The site on this Mesorhizobium response regulator posed a problem of mixed chemistry. Aliphatic side chains on a helix and the adjoining strands and loops lay among arginines, a lysine and several carboxylates. An antibody Fv had to cover the nonpolar surface while accommodating charges of both signs, which are costly to strip of water.

Target sequence: MRKPLALIVEDEPMIVVDIEASLKQAGFAVASEPSCVRARQILALVEPDVVILDVLLQDGVSSSVAEELVARNIPFVVYSATDIEDRGEAFKAGTFVEKPADDSVLVALASSMARHPRLANTLPSG

Starting Fv: VH: QVQLVESGGGVVQPGRSLRLSCAASGFTLSSYYMHWVRQAPGKGLEWVAVISSGEGDTYSVDSVKGRFTISRDNSKNTLFLQMNSLRAEDTAVYYCAKRGSDIYGRFYLDVWGQGTTVTVSS VL: QSVLTQPPSVSAAPGQKVTISCSGSSSSFGIDYLSWYQQLPGTAPKLLIYDATERASGIPDRFSGSKSGTSTTLGITGLQTGDEADYYCGTVDFSLLRRVFGGGTKLTVL

Predicted starting complex, target first:
């Protein structure tokens, strides 16, 4: 059985270290990217089962990442220190959590939202 | 039947250009992430580039960045690799490959073409 | 650069079993998502195993994948002369943001 993949899009290393450790303890494989450019690059290679997305990154507002997640129906948590009302419509499709939050809150959300990879014992195609 | 067929390879001098094509049949190419992977003579496999489904974002390995462009023509169900400023180290068999997109296919290349050979020599 | 390490060659007689290992150097490799590919002489690679342990459609059950710690293993039982090929592991390197392949293992059936 394959571990679910969580992607953390966050440019603060201490935040990433804490969230990553907690997600791994909860049974996730974890990838992390510090910027919009790198987040979009990894999304071209893999499909995460859940994403934790910071709004403000080193290369700007992550609205383009949020738009891609919406288009691909990938669930995400918007983890931000600021209100997202003026940042773009795509962020509204995510679950908002205001920084700072306990890692247990983020892990619980990620676990409930993650698309679970399953063997196709009973799945029809298409 | 799902199938990929590459073409456009040949022998060229360094600094020249080639455009590779990959014709897809049995599936809609733009619904899948598509990759180019190359194999130098006697060597292993090296990933070259990807084009994402839908919007068509592209990424490539650093050694070809700025020289190679992956693209597609959805009306012809065809993937391309435009290779400019070719170097001797680009000599390889070039394969196109389809990424799986079902719940089991996110990390593997499930259909490969037979490859087209590019030789860069003076 | 991260490298997936495979033995350069293995050999065994028809009917025997062989294993081919693949190991990465760090947690930046998606070991749970690793795939195995067979490349018969003069042909394109063919998917054998995905997600480390799952056989691709049409692959006989004498091919198997397993994982332990930081490495994966391709197992082939009941070796046939038609299994003589190069075998590659591959995955996504989350740090380098690219697909990576092992150096390949040449299987000789003697």

All structures and binding effects described here were computed, not measured. H: and L: mark the antibody's heavy and light chains, each numbered sequentially, and residues without a prefix belong to the target.

## Mutant 1: H:Y59→S

In the starting design, H:Y59 of CDR-H2 lay against R40, Q41 and A44 and hydrogen-bonded to the R40 backbone. With serine in its place, computed binding went down. The mutant could not be positioned reliably, but serine was probably too short to cover the helix as the ring had.

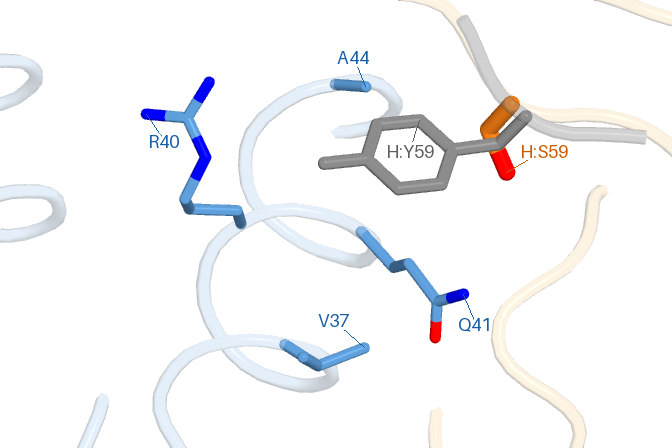
H:Y59→S near R40, Q41 and A44, with the old side chain in gray, the new one in orange and target residues in blue. The close-ups each come from a single predicted structure, whose polar contacts are dashed; the text counts only contacts that most of the models share.

## Mutant 2: L:D32→W

L:D32 in CDR-L1 rested on K3 and formed a salt bridge with it. Tryptophan was predicted to diminish binding relative to the start. Its contacts remained uncertain, although an indole cannot replace an ion pair, and that loss was a plausible cause.

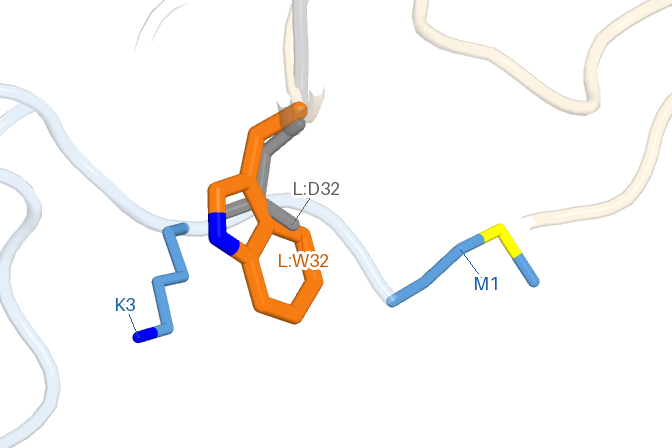
L:D32→W beside target M1 and K3.

## Mutant 3: H:Y33→W

The CDR-H1 residue H:Y33 touched A44 and R72, with hydrogen bonds to R72 and the L43 backbone. On substitution by tryptophan, computed binding went down sharply. No dependable structure emerged. The larger ring may have crowded the helix, and it lacked the tyrosine hydroxyl.

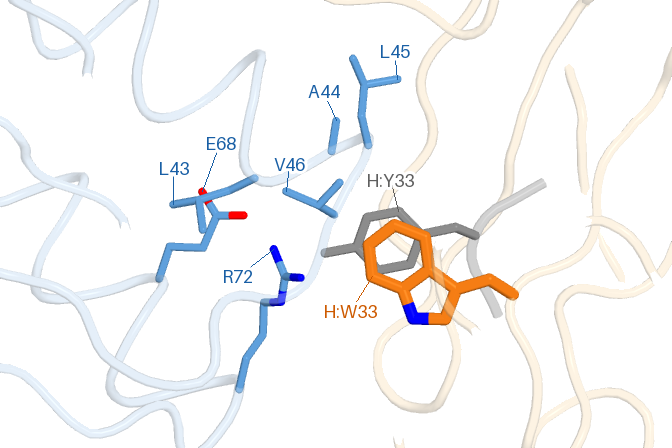
H:Y33→W with target L43, A44, E68 and R72.

## Mutant 4: L:L97→R

Arginine replaced L:L97 of CDR-L3, which nestled among E33, R38, Q41 and I42. The substitution was predicted to diminish binding, so the starting design remained the current lead. The new geometry was unresolved. Arginine could in principle have paired with E33, but its charge probably suited R38 and the nonpolar I42 poorly.

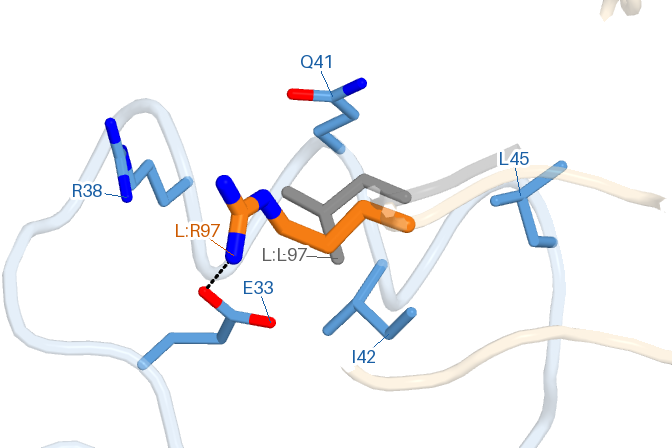
L:L97→R among target E33, R38, Q41 and I42.

## Mutant 5: H:G54→F

H:G54 in CDR-H2 had no consistent contact with the target. With phenylalanine there, computed binding went up markedly, and this mutant became the current lead. The ring settled against E68 and A71, likely covering helix surface that glycine had left open.

Elsewhere, the H:Y104 backbone gained a hydrogen bond to R2, H:Y33 lost its bond to the L43 backbone, and H:R106 no longer sat near the like charge of R115.

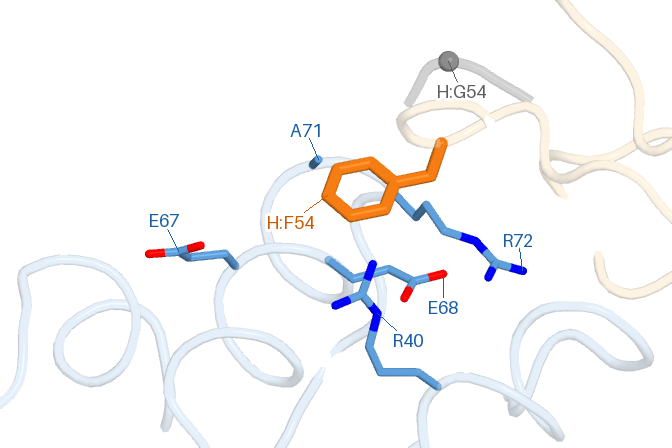
H:G54→F with target R40, E68, A71 and R72.

## Mutant 6: H:F54→R

The newly placed H:F54, in contact with E68 and A71, was changed to arginine. Computed binding went down steeply from the current lead. Arginine still reached A71 but lost the contact with E68, forming no salt bridge despite the opposite charges. This patch appeared to reward a flat nonpolar face more than a cation.

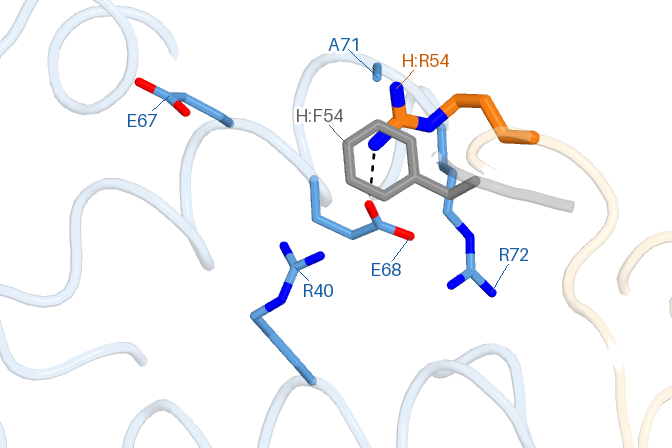
H:F54→R near target E67, E68, A71 and R72.

## Mutant 7: H:F54→L

Leucine next stood in for the H:F54 ring over E68 and A71. It was predicted to diminish binding greatly, and phenylalanine stayed. No trustworthy placement was obtained. Taken with glycine and arginine, the result suggested that hydrophobicity alone was insufficient and that the ring's reach or shape mattered.

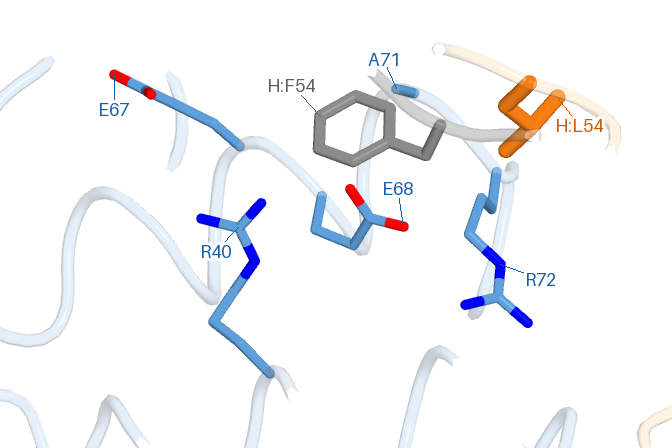
H:F54→L beside target R40, E68 and A71.

## Mutant 8: H:H35→Y

H:H35 in CDR-H1 only grazed L45. When it became tyrosine, computed binding went down by a wide margin. The complex could not be modelled with confidence, and so faint an original contact did not explain the loss. Crowding of neighbouring antibody residues was one possibility.

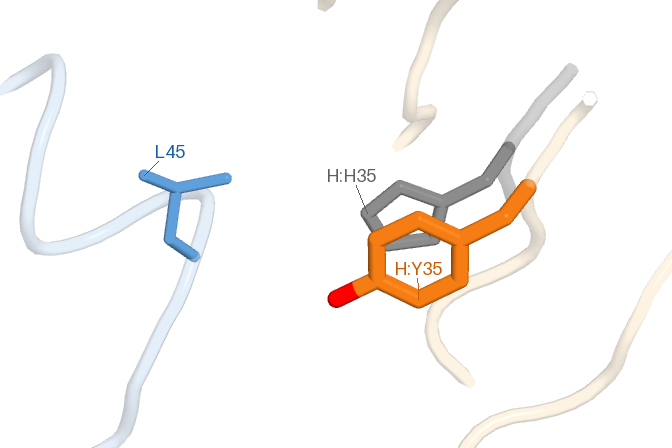
H:H35→Y next to target L45.

## Mutant 9: L:Y33→R

In the current lead, L:Y33 of CDR-L1 contacted R2, L5 and A29 and hydrogen-bonded to the backbones of K3 and L5. Arginine left computed binding about level and was not adopted. It kept the R2 contact and the K3 bond and added a salt bridge to D49. That gain may have been offset by losing L5 and A29 and bringing a positive charge close to R2.

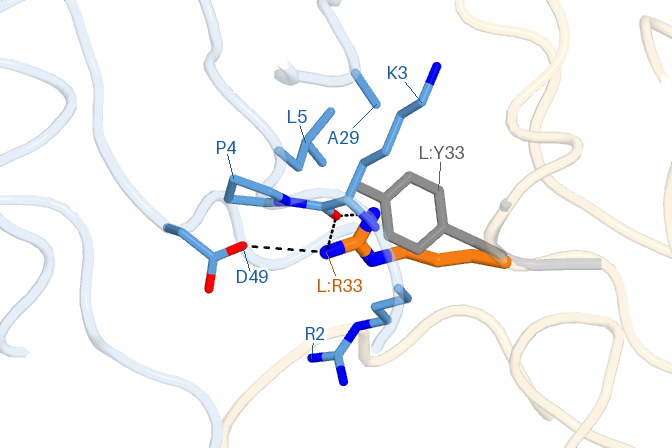
L:Y33→R with target R2, K3, L5, A29 and D49.

## Mutant 10: H:Y33→N

H:Y33 now lay against A44 and R72 and hydrogen-bonded to E68 and R72. Asparagine was predicted to boost binding, making H:G54→F + H:Y33→N the current lead.

The smaller residue touched A44 and hydrogen-bonded to its backbone. The links to E68 and R72 disappeared, as did the bond from the H:Y104 backbone to R2. Given the earlier tryptophan result, a compact polar group seemed to fit beside this helix better than an aromatic ring.

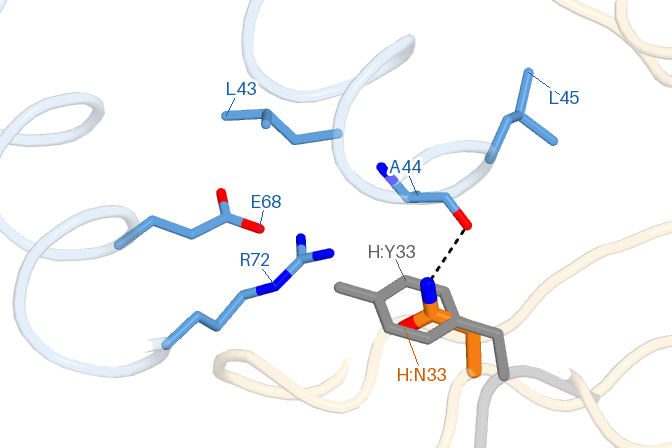
H:Y33→N near target A44, E68 and R72.

## Mutant 11: L:R99→F

L:R99 in CDR-L3 made only glancing contact with L45. Computed binding went down with phenylalanine, and arginine was retained.

The ring engaged L45 no more closely, and the antibody shifted on the target. H:F107 lost L5 and V46, and L:Y33 lost its bond to the L5 backbone. Meanwhile H:Y104 and H:R106 picked up R2, and L:F94 reached V46. The arginine may therefore have served indirectly, by positioning nearby loops.

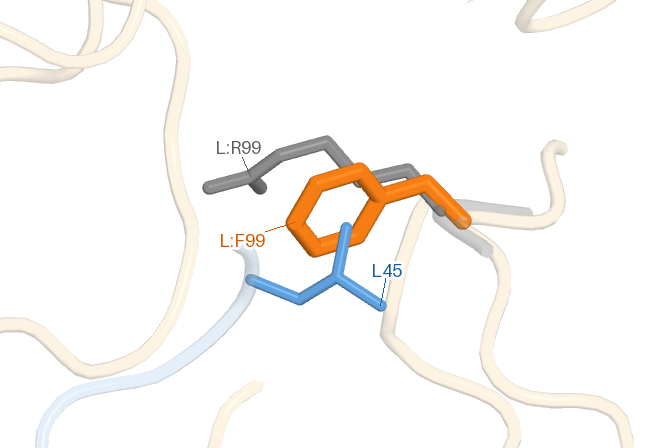
L:R99→F beside target L45.

## Mutant 12: H:F107→I

H:F107 of CDR-H3 covered the nonpolar L5 and V46. Isoleucine made little difference to computed binding, so the current lead stood. It held V46 but not L5, while H:Y104 gained contact with R115. A smaller hydrophobic residue seemed tolerable, perhaps helped by that compensation.

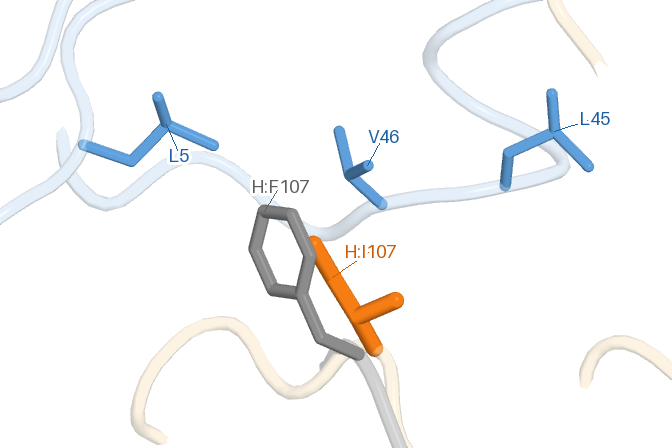
H:F107→I with target L5, L45 and V46.

## Mutant 13: L:S57→R

Arginine was introduced at L:S57, a CDR-L2 position with no lasting target contact. Computed binding was essentially unchanged, and the substitution was not carried forward. The new side chain merely brushed P124, and H:R106 gained a salt bridge to E47. The position was probably too peripheral to matter much.

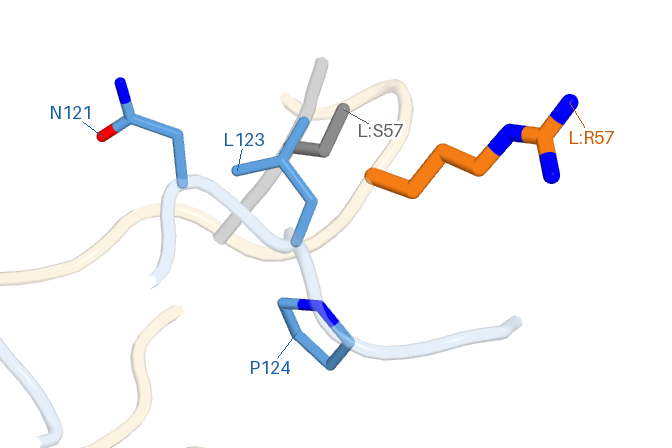
L:S57→R near target N121, L123 and P124.

## Mutant 14: H:H35→Y

H:H35, still scarcely touching L45, was again changed to tyrosine, this time with H:N33 nearby. The substitution was predicted to diminish binding and was set aside. Tyrosine formed a hydrogen bond to the A44 backbone, so its contacts did not account for the decline. The penalty was milder than before, possibly because the smaller neighbour left more room.

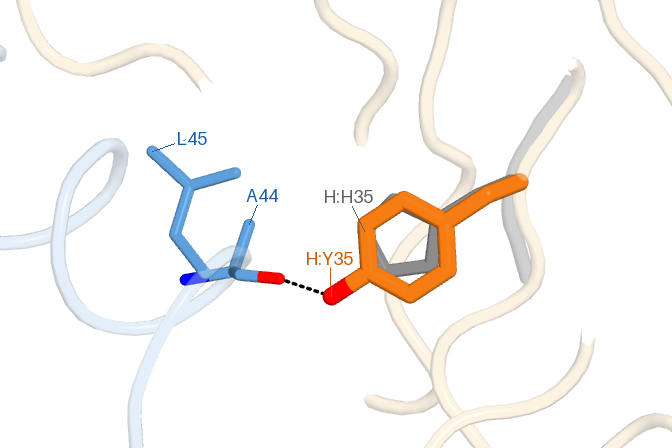
H:H35→Y with target A44 and L45.

## Mutant 15: H:R106→A

H:R106 in CDR-H3 lay along E47, hydrogen-bonded to its backbone and formed a salt bridge with D49. On truncation to alanine, computed binding went up, and the mutant became the current lead.

Alanine touched V46, while H:Y104 came to rest against E47 and D49 and hydrogen-bonded to D49. L:Y33 lost its bond to the L5 backbone. The arginine had perhaps occupied space that the tyrosine used better, and its salt bridge may not have repaid the cost of desolvating a flexible, charged side chain.

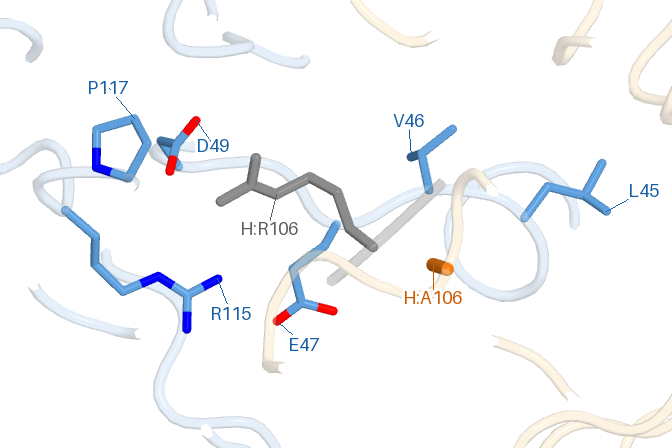
H:R106→A among target V46, E47, D49 and R115.

## The resulting design and the site's preferences

The best design carried H:Y33→N + H:G54→F + H:R106→A, which together were predicted to boost binding greatly over the start.

Final Fv: VH: QVQLVESGGGVVQPGRSLRLSCAASGFTLSSYNMHWVRQAPGKGLEWVAVISSFEGDTYSVDSVKGRFTISRDNSKNTLFLQMNSLRAEDTAVYYCAKRGSDIYGAFYLDVWGQGTTVTVSS VL: QSVLTQPPSVSAAPGQKVTISCSGSSSSFGIDYLSWYQQLPGTAPKLLIYDATERASGIPDRFSGSKSGTSTTLGITGLQTGDEADYYCGTVDFSLLRRVFGGGTKLTVL

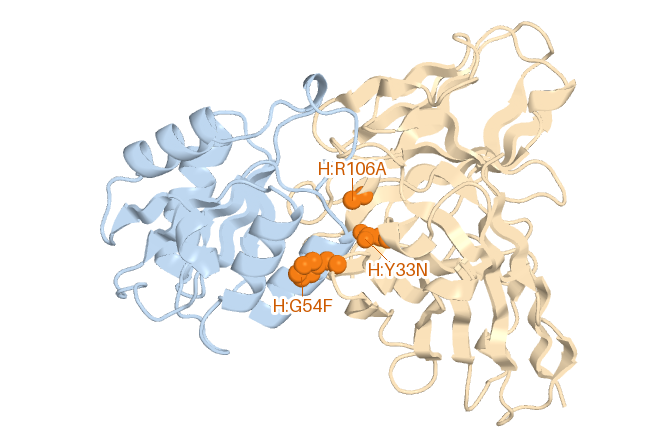
The whole final complex, with the target in pale blue, the antibody in pale orange and side chains that differ from the start as orange spheres.

The predictions favored a nonpolar centre, with H:A106, H:F107, L:V92, L:F94 and L:L97 together covering L5, I42, L45 and V46. Isoleucine served about as well as H:F107. Against the helices they favored aromatic rings, with H:F54 over E68 and A71 and H:Y59 over Q41 and A44, alongside a compact amide, H:N33, bonded to the A44 backbone. A small residue at H:106 was preferred, apparently letting H:Y104 engage E47 and D49.

Around that centre, acidic residues faced the target's basic ones: H:E55 and H:D57 at R40, L:D51 at R2 and R118, and L:D32 at K3, though only the last was varied. The predictions argued against enlarging H:33 or H:35, putting arginine at H:54 or L:97, trading H:F54 for leucine or H:Y59 for serine, and placing aromatic rings at L:32 or L:99. Overall, they appeared to favor a side chain's fit to its space over an added salt bridge or hydrogen bond.